# Reading a nanobody's interface with CopC

The target is copper resistance protein CopC from Alphaproteobacteria.

Target sequence: MNHFLKLLTLVSFGTAVFSQALAHSDIEMTIPDNEAILEEVPETITIHMISKVRLTKVEMQYEDHPIVKIDISEYKKFQKEFTLTIETMGAGIYGIFWRALGQDGHPMNGSFTFTVIE

Starting nanobody, numbered sequentially rather than by an antibody scheme: QVQLVESGGGLVQPGGSLRLSCVASGFTVSEYTMNWFRQAPGKEREFVAGVVKKSGVTYYADSVKGRFTVSRDDAKNTVYLQMNSLKPEDTGVYYCKRWDILTRDSLWGQGTQVTVSS

Modelled complex:
């Protein structure tokens, strides 16, 4: 079964939509992985893009607390990899929301989440 | 029509136990991270416990670790909070919450009163 077919097979039992979302992702990987479950709050997050981009904004939300900006001031060039320091807030759900520009000026955005159980 | 309905609250002596239920209608609980919050008189709502979507991994506020257990029964579309070794400081209205951090869509139940008092 090919990669799309495996994903569609999984989706057909409960989530028939997600294969399209993966096809539109600009993210190659994140650390933590999207929806990861961690025992400690990480000091940093890493975003690895499929292509070179320039980050324009990164925000973090812990549970339903107010959104905070993550400092991206050291990343001013087009590049694929970004490692950012985050504030530790405790056990719960963390959402990371990013915006960027492609080299052709195309705006891009995305998000990922992780949950800390300690 | 989506809703959450809590039940199982009541008056209990210190050291006693209660089991709260949160019955969901209009959506499947296992597709969302589900939380319990509580609010004591004159205080803000505070996080108590959560169960992560899909995986069912649980996490807790420090004040309730070892005493409270959250669980999810997918067949009954219900989330439970087993509260043991109750203390007067556990007194408050307990709320069930569906929170989708990506869409920031909060759904709250009406709450159930828990009173721990001799």
């Amino acid at each position: 079964m090919n990669h799309f077919l495996k994903l569609l097979t999984l989706v057909s039992f409960g989530t028939a939509v997600f294969s399209q979302a993966l096809a539109h992702s600009d993210i190659e990987m994140t650390i933590p992985d999207n929806e990861a479950i961690l025992e400690e709050v990480p000091e940093t997050i890493t975003i690895h893009m499929i292509s070179k981009v320039r980050l324009t904004k990164v925000e973090m939300q812990y549970e339903d607390h107010p959104i905070v900006k993550i400092d991206i001031s050291e990343y001013k060039k087009f590049q694929k990899e970004f490692t950012l320091t985050i504030e530790t807030m405790g056990a719960g759900i963390y959402g990371i929301f990013w915006r960027a520009l492609g080299q052709d000026g195309h705006p891009m955005n995305g998000s990922f989440t992780f949950t800390v159980i300690e | 029509q989506v809703q959450l309905v809590e039940s199982g609250g009541g008056l209990v002596q210190p050291g006693g136990s209660l089991r709260l239920s949160c019955v969901a209608s209009g959506f499947t609980v296992s597709e969302y991270t589900m939380n319990w919050f509580r609010q004591a008189p004159g205080k803000e709502r505070e996080f108590v416990a959560g169960v992560v979507k899909k995986s069912g991994v649980t996490y807790y506020a420090d004040s309730v670790k070892g005493r409270f257990t959250v669980s999810r029964d997918d067949a009954k579309n219900t989330v439970y909070l087993q509260m043991n070794s109750l203390k007067p400081e556990d007194t408050g209205v307990y709320y069930c919450k569906r929170w989708d951090i990506l869409t920031r869509d909060s759904l709250w139940g009406q709450g159930t009163q828990v009173t721990v008092s001799s």

All structures and binding outcomes here are computed, and none has been measured.

## CDR2 and the CDR3 loop

The binder's Y59, in CDR2, rests against target G92, T115 and I117. What does Y59W do?

Predicted affinity rises, and this design becomes the reference, the basis for further mutations. Tryptophan meets the same residues, while binder R104 adds packing against target Q61. The broader ring probably covers this patch more fully.

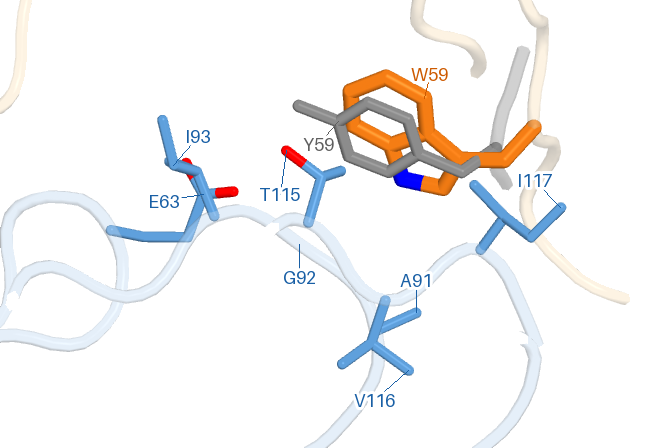
Y59W near target G92, T115 and I117, with the old side chain gray, the new one orange and target residues blue. Only one of the repeated predictions is pictured each time, with dashes for its possible hydrogen bonds; the discussion ignores those that don't recur across predictions.

Also in CDR2, binder V52 contacts target I37 and T115. How does V52A fare?

The calculation strongly disfavors it and cannot place the binder reliably. Alanine likely leaves a gap where valine's branches meet the target's hydrophobic I37.

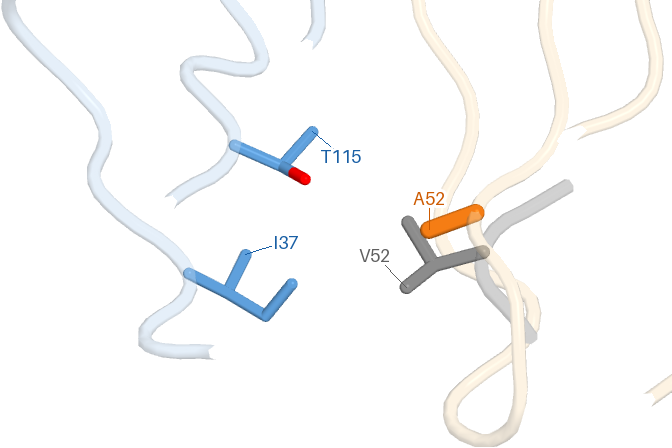
V52A beside target I37 and T115.

In CDR3, binder L102 lies against target F97 and T113. What follows from L102E?

Predicted affinity falls sharply, and no dependable binding geometry emerges. In this setting, a charged group may be a poor replacement for leucine's contact with the aromatic ring.

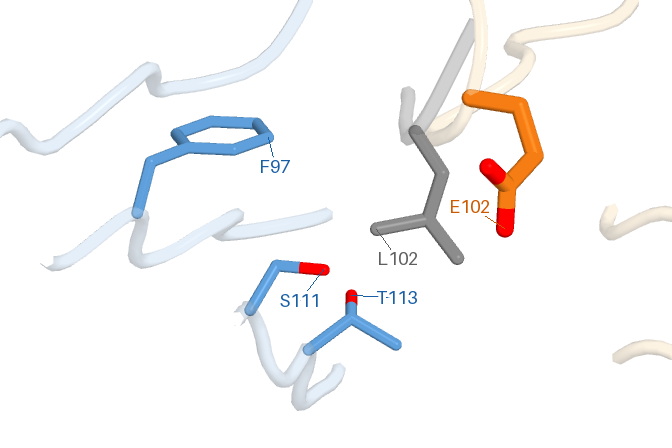
L102E with target F97, S111 and T113.

The binder's CDR2 residue S55 only grazes target I37. What is the effect of S55G?

The design is much less likely to bind, by the model. Glycine makes no consistent target contact, and neighboring binder K54 loses its salt bridge to target E35. Added backbone flexibility may unsettle the loop.

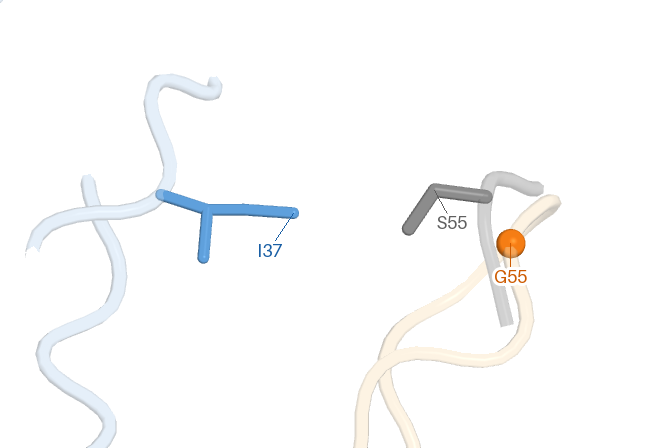
S55G next to target I37.

Binder I101, in CDR3, nestles against target Q61, I93, Y94 and G95. How does the model respond to I101D?

It underperforms badly in silico, with no credible docked structure. Burying a carboxylate against this uncharged strand surface would probably cost hydration with little in return.

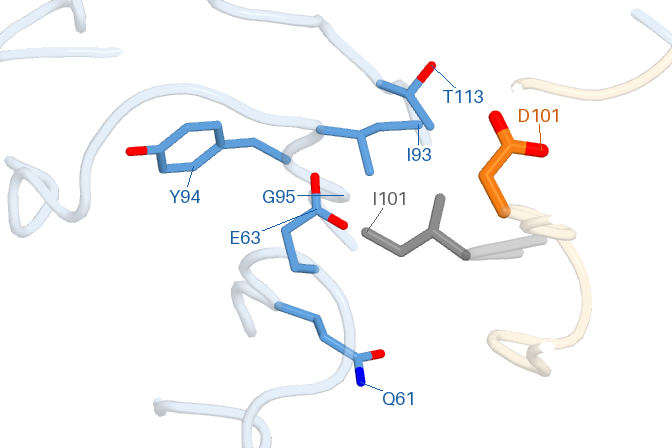
I101D laid onto the earlier design's pose, near target Q61, I93, Y94 and G95.

## CDR3 position 104 and other loop sites

The binder's R104 hydrogen-bonds to target Q61 and lies along both Q61 and I67. What happens with R104Q?

The calculation disfavors it. Glutamine keeps the hydrogen bond and packing at Q61 but loses I67. Arginine's reach likely matters, as may its positive charge on an acidic target.

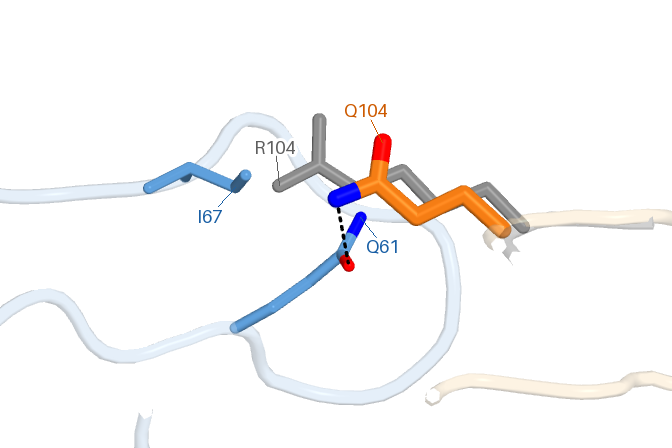
R104Q beside target Q61 and I67.

Binder V52 touches target I37 and T115, while binder I101 covers target Q61, I93, Y94 and G95. What comes of V52D/I101Y?

The pair is predicted to destabilize the complex severely, leaving the binder's placement uncertain. Aspartate brings charge to a hydrophobic contact and tyrosine adds bulk, so either or both could be responsible.

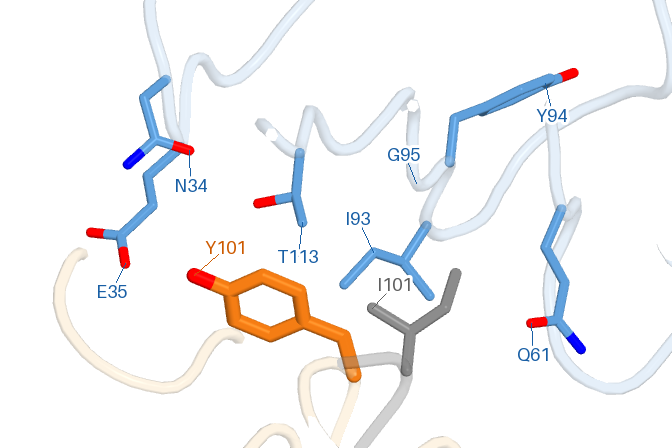
I101Y laid onto the earlier design's pose, near target Q61, I93, Y94 and G95.

Binder S55 brushes target I37, and binder R104 engages target Q61 and I67. Where does S55E/R104E lead?

Predicted affinity falls steeply, and the model finds no trustworthy arrangement. Extra negative charge plausibly repels the target's acidic residues, though the individual effects cannot be separated.

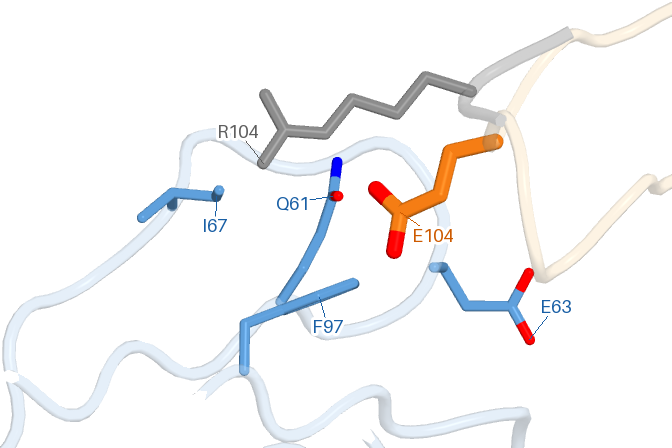
R104E laid onto the earlier design's pose, with target Q61, E63, I67 and F97.

How does R104W, which replaces the same binder arginine at target Q61 and I67, compare with the reference?

It is far less likely to bind, by the model, and yields no reliable complex. A rigid, neutral ring probably cannot imitate a flexible chain with a charged tip. The reference still carries only Y59W.

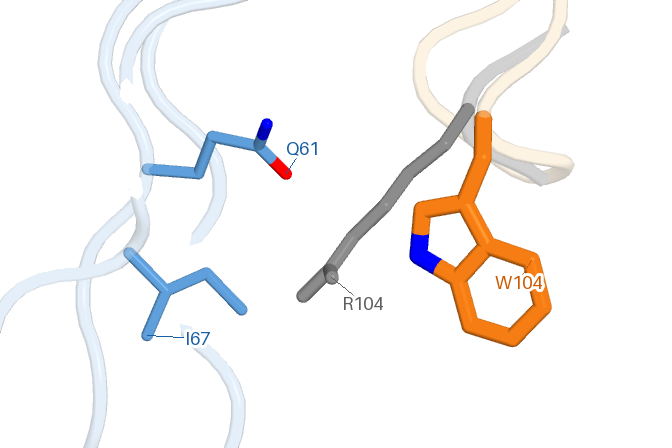
R104W laid onto the earlier design's pose, beside target Q61 and I67.

## Around the target's E63

In CDR1, binder N35 makes only glancing contact with target E63. What does N35D change?

It underperforms in silico. Aspartate puts a negative charge close to E63, and repulsion is the likely cause.

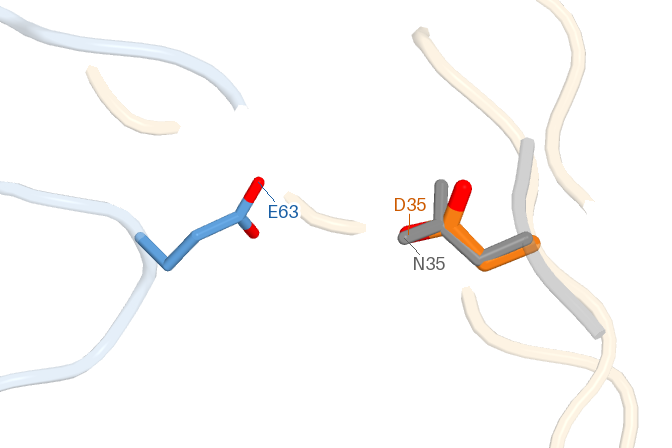
N35D facing target E63.

What about N35Q, at that same light contact between binder N35 and target E63?

This mutation is predicted to stabilize the complex and joins Y59W in the reference. Glutamine hydrogen-bonds to E63, probably because its extra methylene brings the neutral amide within reach. Binder T33 also gains contact with target I93, while binder V52 and L102 lose target T115 and T113, respectively.

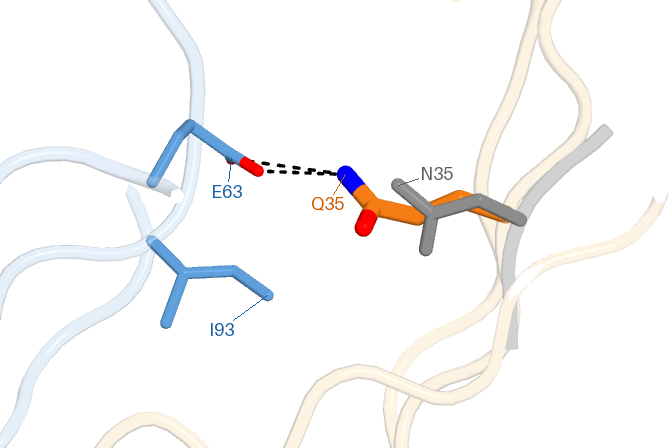
N35Q with target E63 and I93.

In CDR3, binder W99 hydrogen-bonds to the backbone of target E63 and leans on E63, D64 and I93. Binder L102 now just skims target F97 and S111. What is the result of W99S/L102E?

The design outperforms the reference in silico, and both mutations are carried forward. Serine retains only a faint touch on I93, while glutamate contacts target T113 despite sitting near the like-charged target E35. These contacts do not explain the gain. L102E alone was strongly disfavored earlier, so removing the tryptophan or having binder Q35 may let the loop settle differently. Neither mutation can be credited separately.

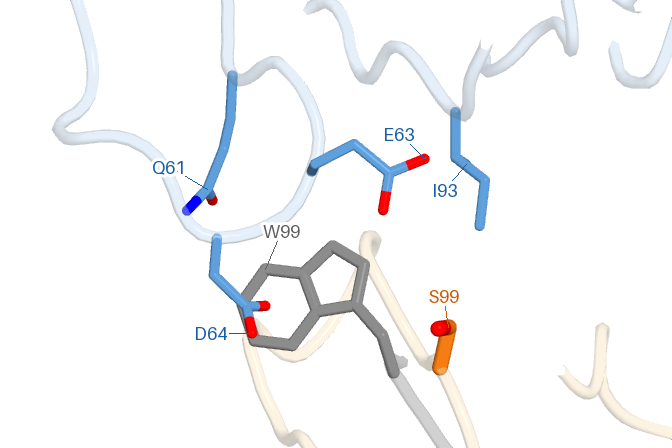
W99S near target Q61, E63, D64 and I93.

## The target's strands and their acidic edges

Binder I101 now sits against target Q61, E63, I93, G95 and T113. How is I101F received?

Predicted affinity falls. Phenylalanine reaches target Y94 and F97, and binder W59 picks up target I93, but both binder F101 and E102 lose T113. The ring may shift CDR3 from its preferred seat, so a wider footprint need not mean a better fit.

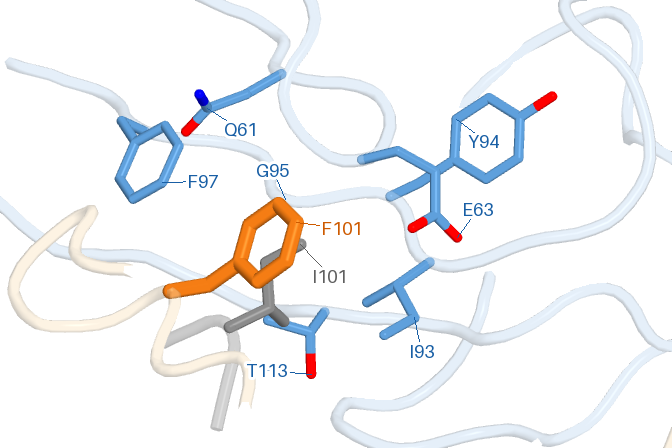
I101F among target Q61, I93, Y94, F97 and T113.

Binder W59 rests on target T115 and I117. What does the reversion W59Y do in this background?

It is strongly disfavored by the calculation. Tyrosine touches the same residues, so the contacts alone do not account for the drop. As with Y59W, the result suggests that the larger ring covers the patch better.

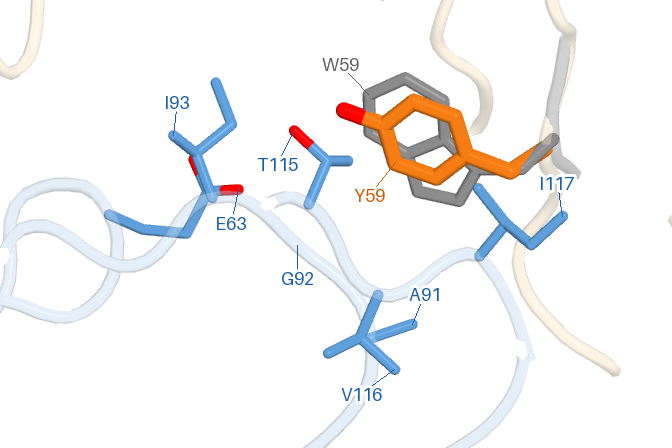
W59Y beside target T115 and I117.

Binder E102 contacts target T113 near target E35, while binder R104 now forms a salt bridge with target E59 and touches I67. How does E102L/R104M perform?

By the model, binding becomes much less likely. Leucine keeps T113, methionine keeps I67, and binder W59 gains target G92 and I93. However, the salt bridge to E59 disappears, as does one between binder K97 and target E63. Losing these charge pairs is a plausible cause, but neither mutation is isolated.

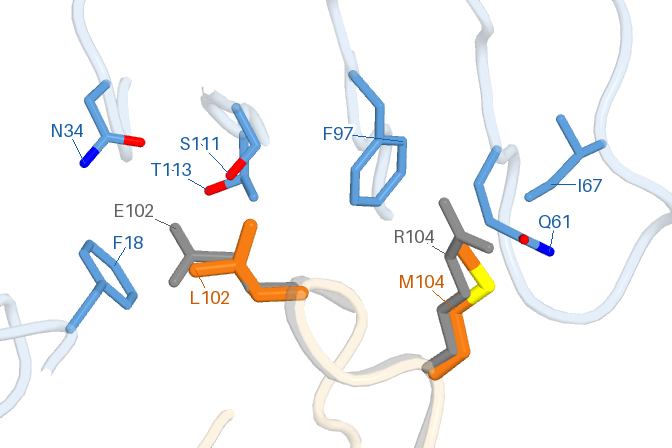
E102L/R104M with target Q61, I67, F97 and T113.

What happens when W59I replaces the binder's tryptophan over target T115 and I117?

Predicted affinity falls a long way, and the binder has no well-defined placement. Hydrophobicity alone seems insufficient, since isoleucine lacks the broad, flat face of the indole ring.

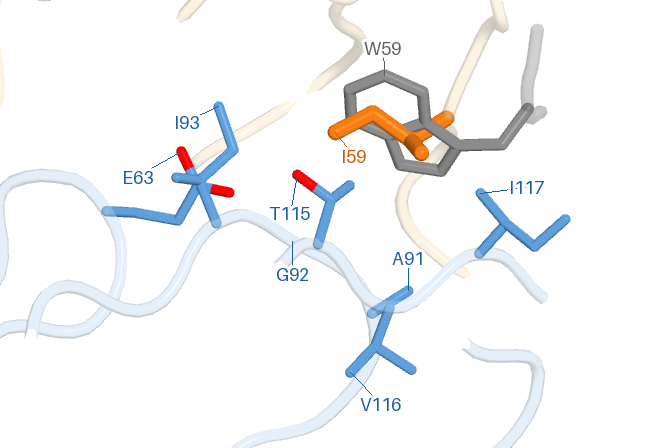
W59I near target T115 and I117.

Binder Q35 hydrogen-bonds to target E63, and binder K53, in CDR2, lies against target E35 and forms a salt bridge with it. What does Q35N/K53S bring?

The pair is predicted to destabilize the complex greatly, and no convincing structure results. Both side chains become shorter and a positive charge is removed, which probably weakens anchoring to these glutamates. Each mutation's share is unknown.

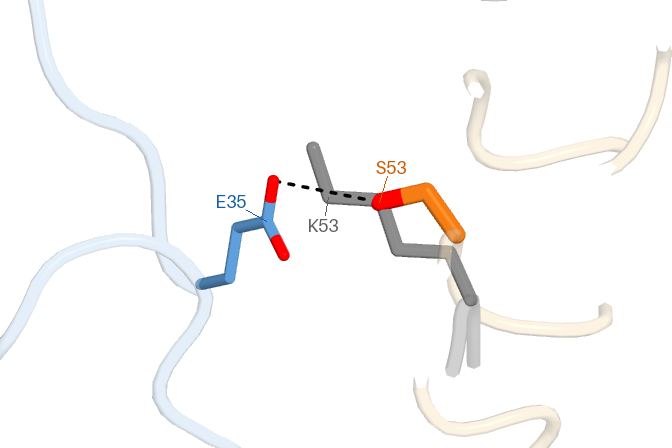
K53S beside target E35.

With binder Q35 bonded to target E63, and binder E102 touching target T113 near target E35, how does Q35N/E102L turn out?

It underperforms by a wide margin in silico. Asparagine scarcely reaches E63, leucine keeps T113, and binder R104 gains packing against target Q61. The lost hydrogen bond may contribute, as may the return to leucine. Since Q35 and E102 are both gone, W99S evidently does not sustain the predicted gains alone.

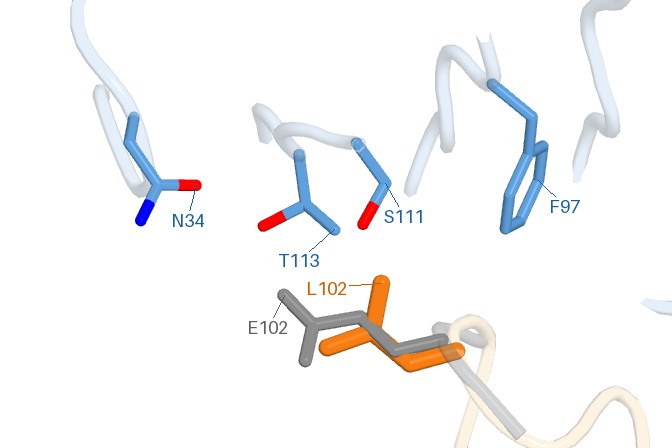
E102L with target F97, S111 and T113.

## What the target wants from a binder

The best design overall carries N35Q/Y59W/W99S/L102E. The calculation favors it far above the starting nanobody and models its interface with confidence.

Final sequence: QVQLVESGGGLVQPGGSLRLSCVASGFTVSEYTMQWFRQAPGKEREFVAGVVKKSGVTWYADSVKGRFTVSRDDAKNTVYLQMNSLKPEDTGVYYCKRSDIETRDSLWGQGTQVTVSS

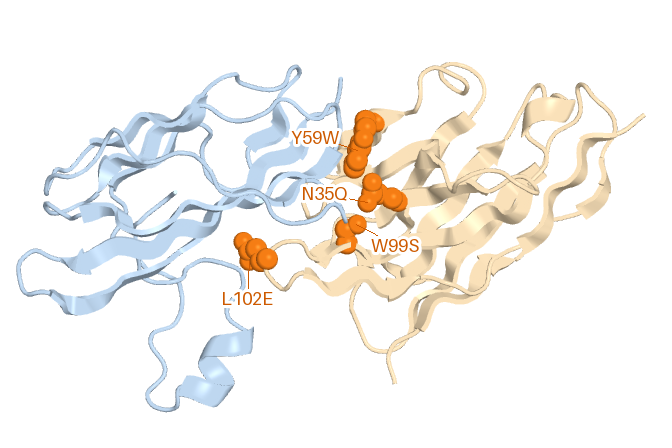
The whole final complex, with the target pale blue, the binder pale orange and side chains that differ from the start as orange spheres.

On the target's strands, the predictions favor closely fitted hydrophobic side chains. These are the binder's valine at 52 against target I37 and T115, a broad tryptophan at 59 over target T115 and I117, and a branched isoleucine at 101 against target Q61, I93, G95 and T113. Binder V57 and T33 add contacts with this surface but were never varied.

Around that core, the predictions favor partners for the target's acidic residues. Binder position 35 does best with glutamine, long enough to hydrogen-bond to target E63, and position 104 with arginine, which reaches target E59 and I67. In the final model, binder K53 and K54 pair with target E35, binder K97 with target E63 and D64, and binder K65 with target E118, though none of these lysines was changed on its own.

The predictions argue against shrinking binder positions 52 or 59, glycine at 55, aspartate at 35 or 101, phenylalanine at 101, and giving up the arginine at 104. Added negative charge is generally disfavored. The exception is binder E102, which is favored only as tested alongside S99 and Q35, so those residues are best kept together.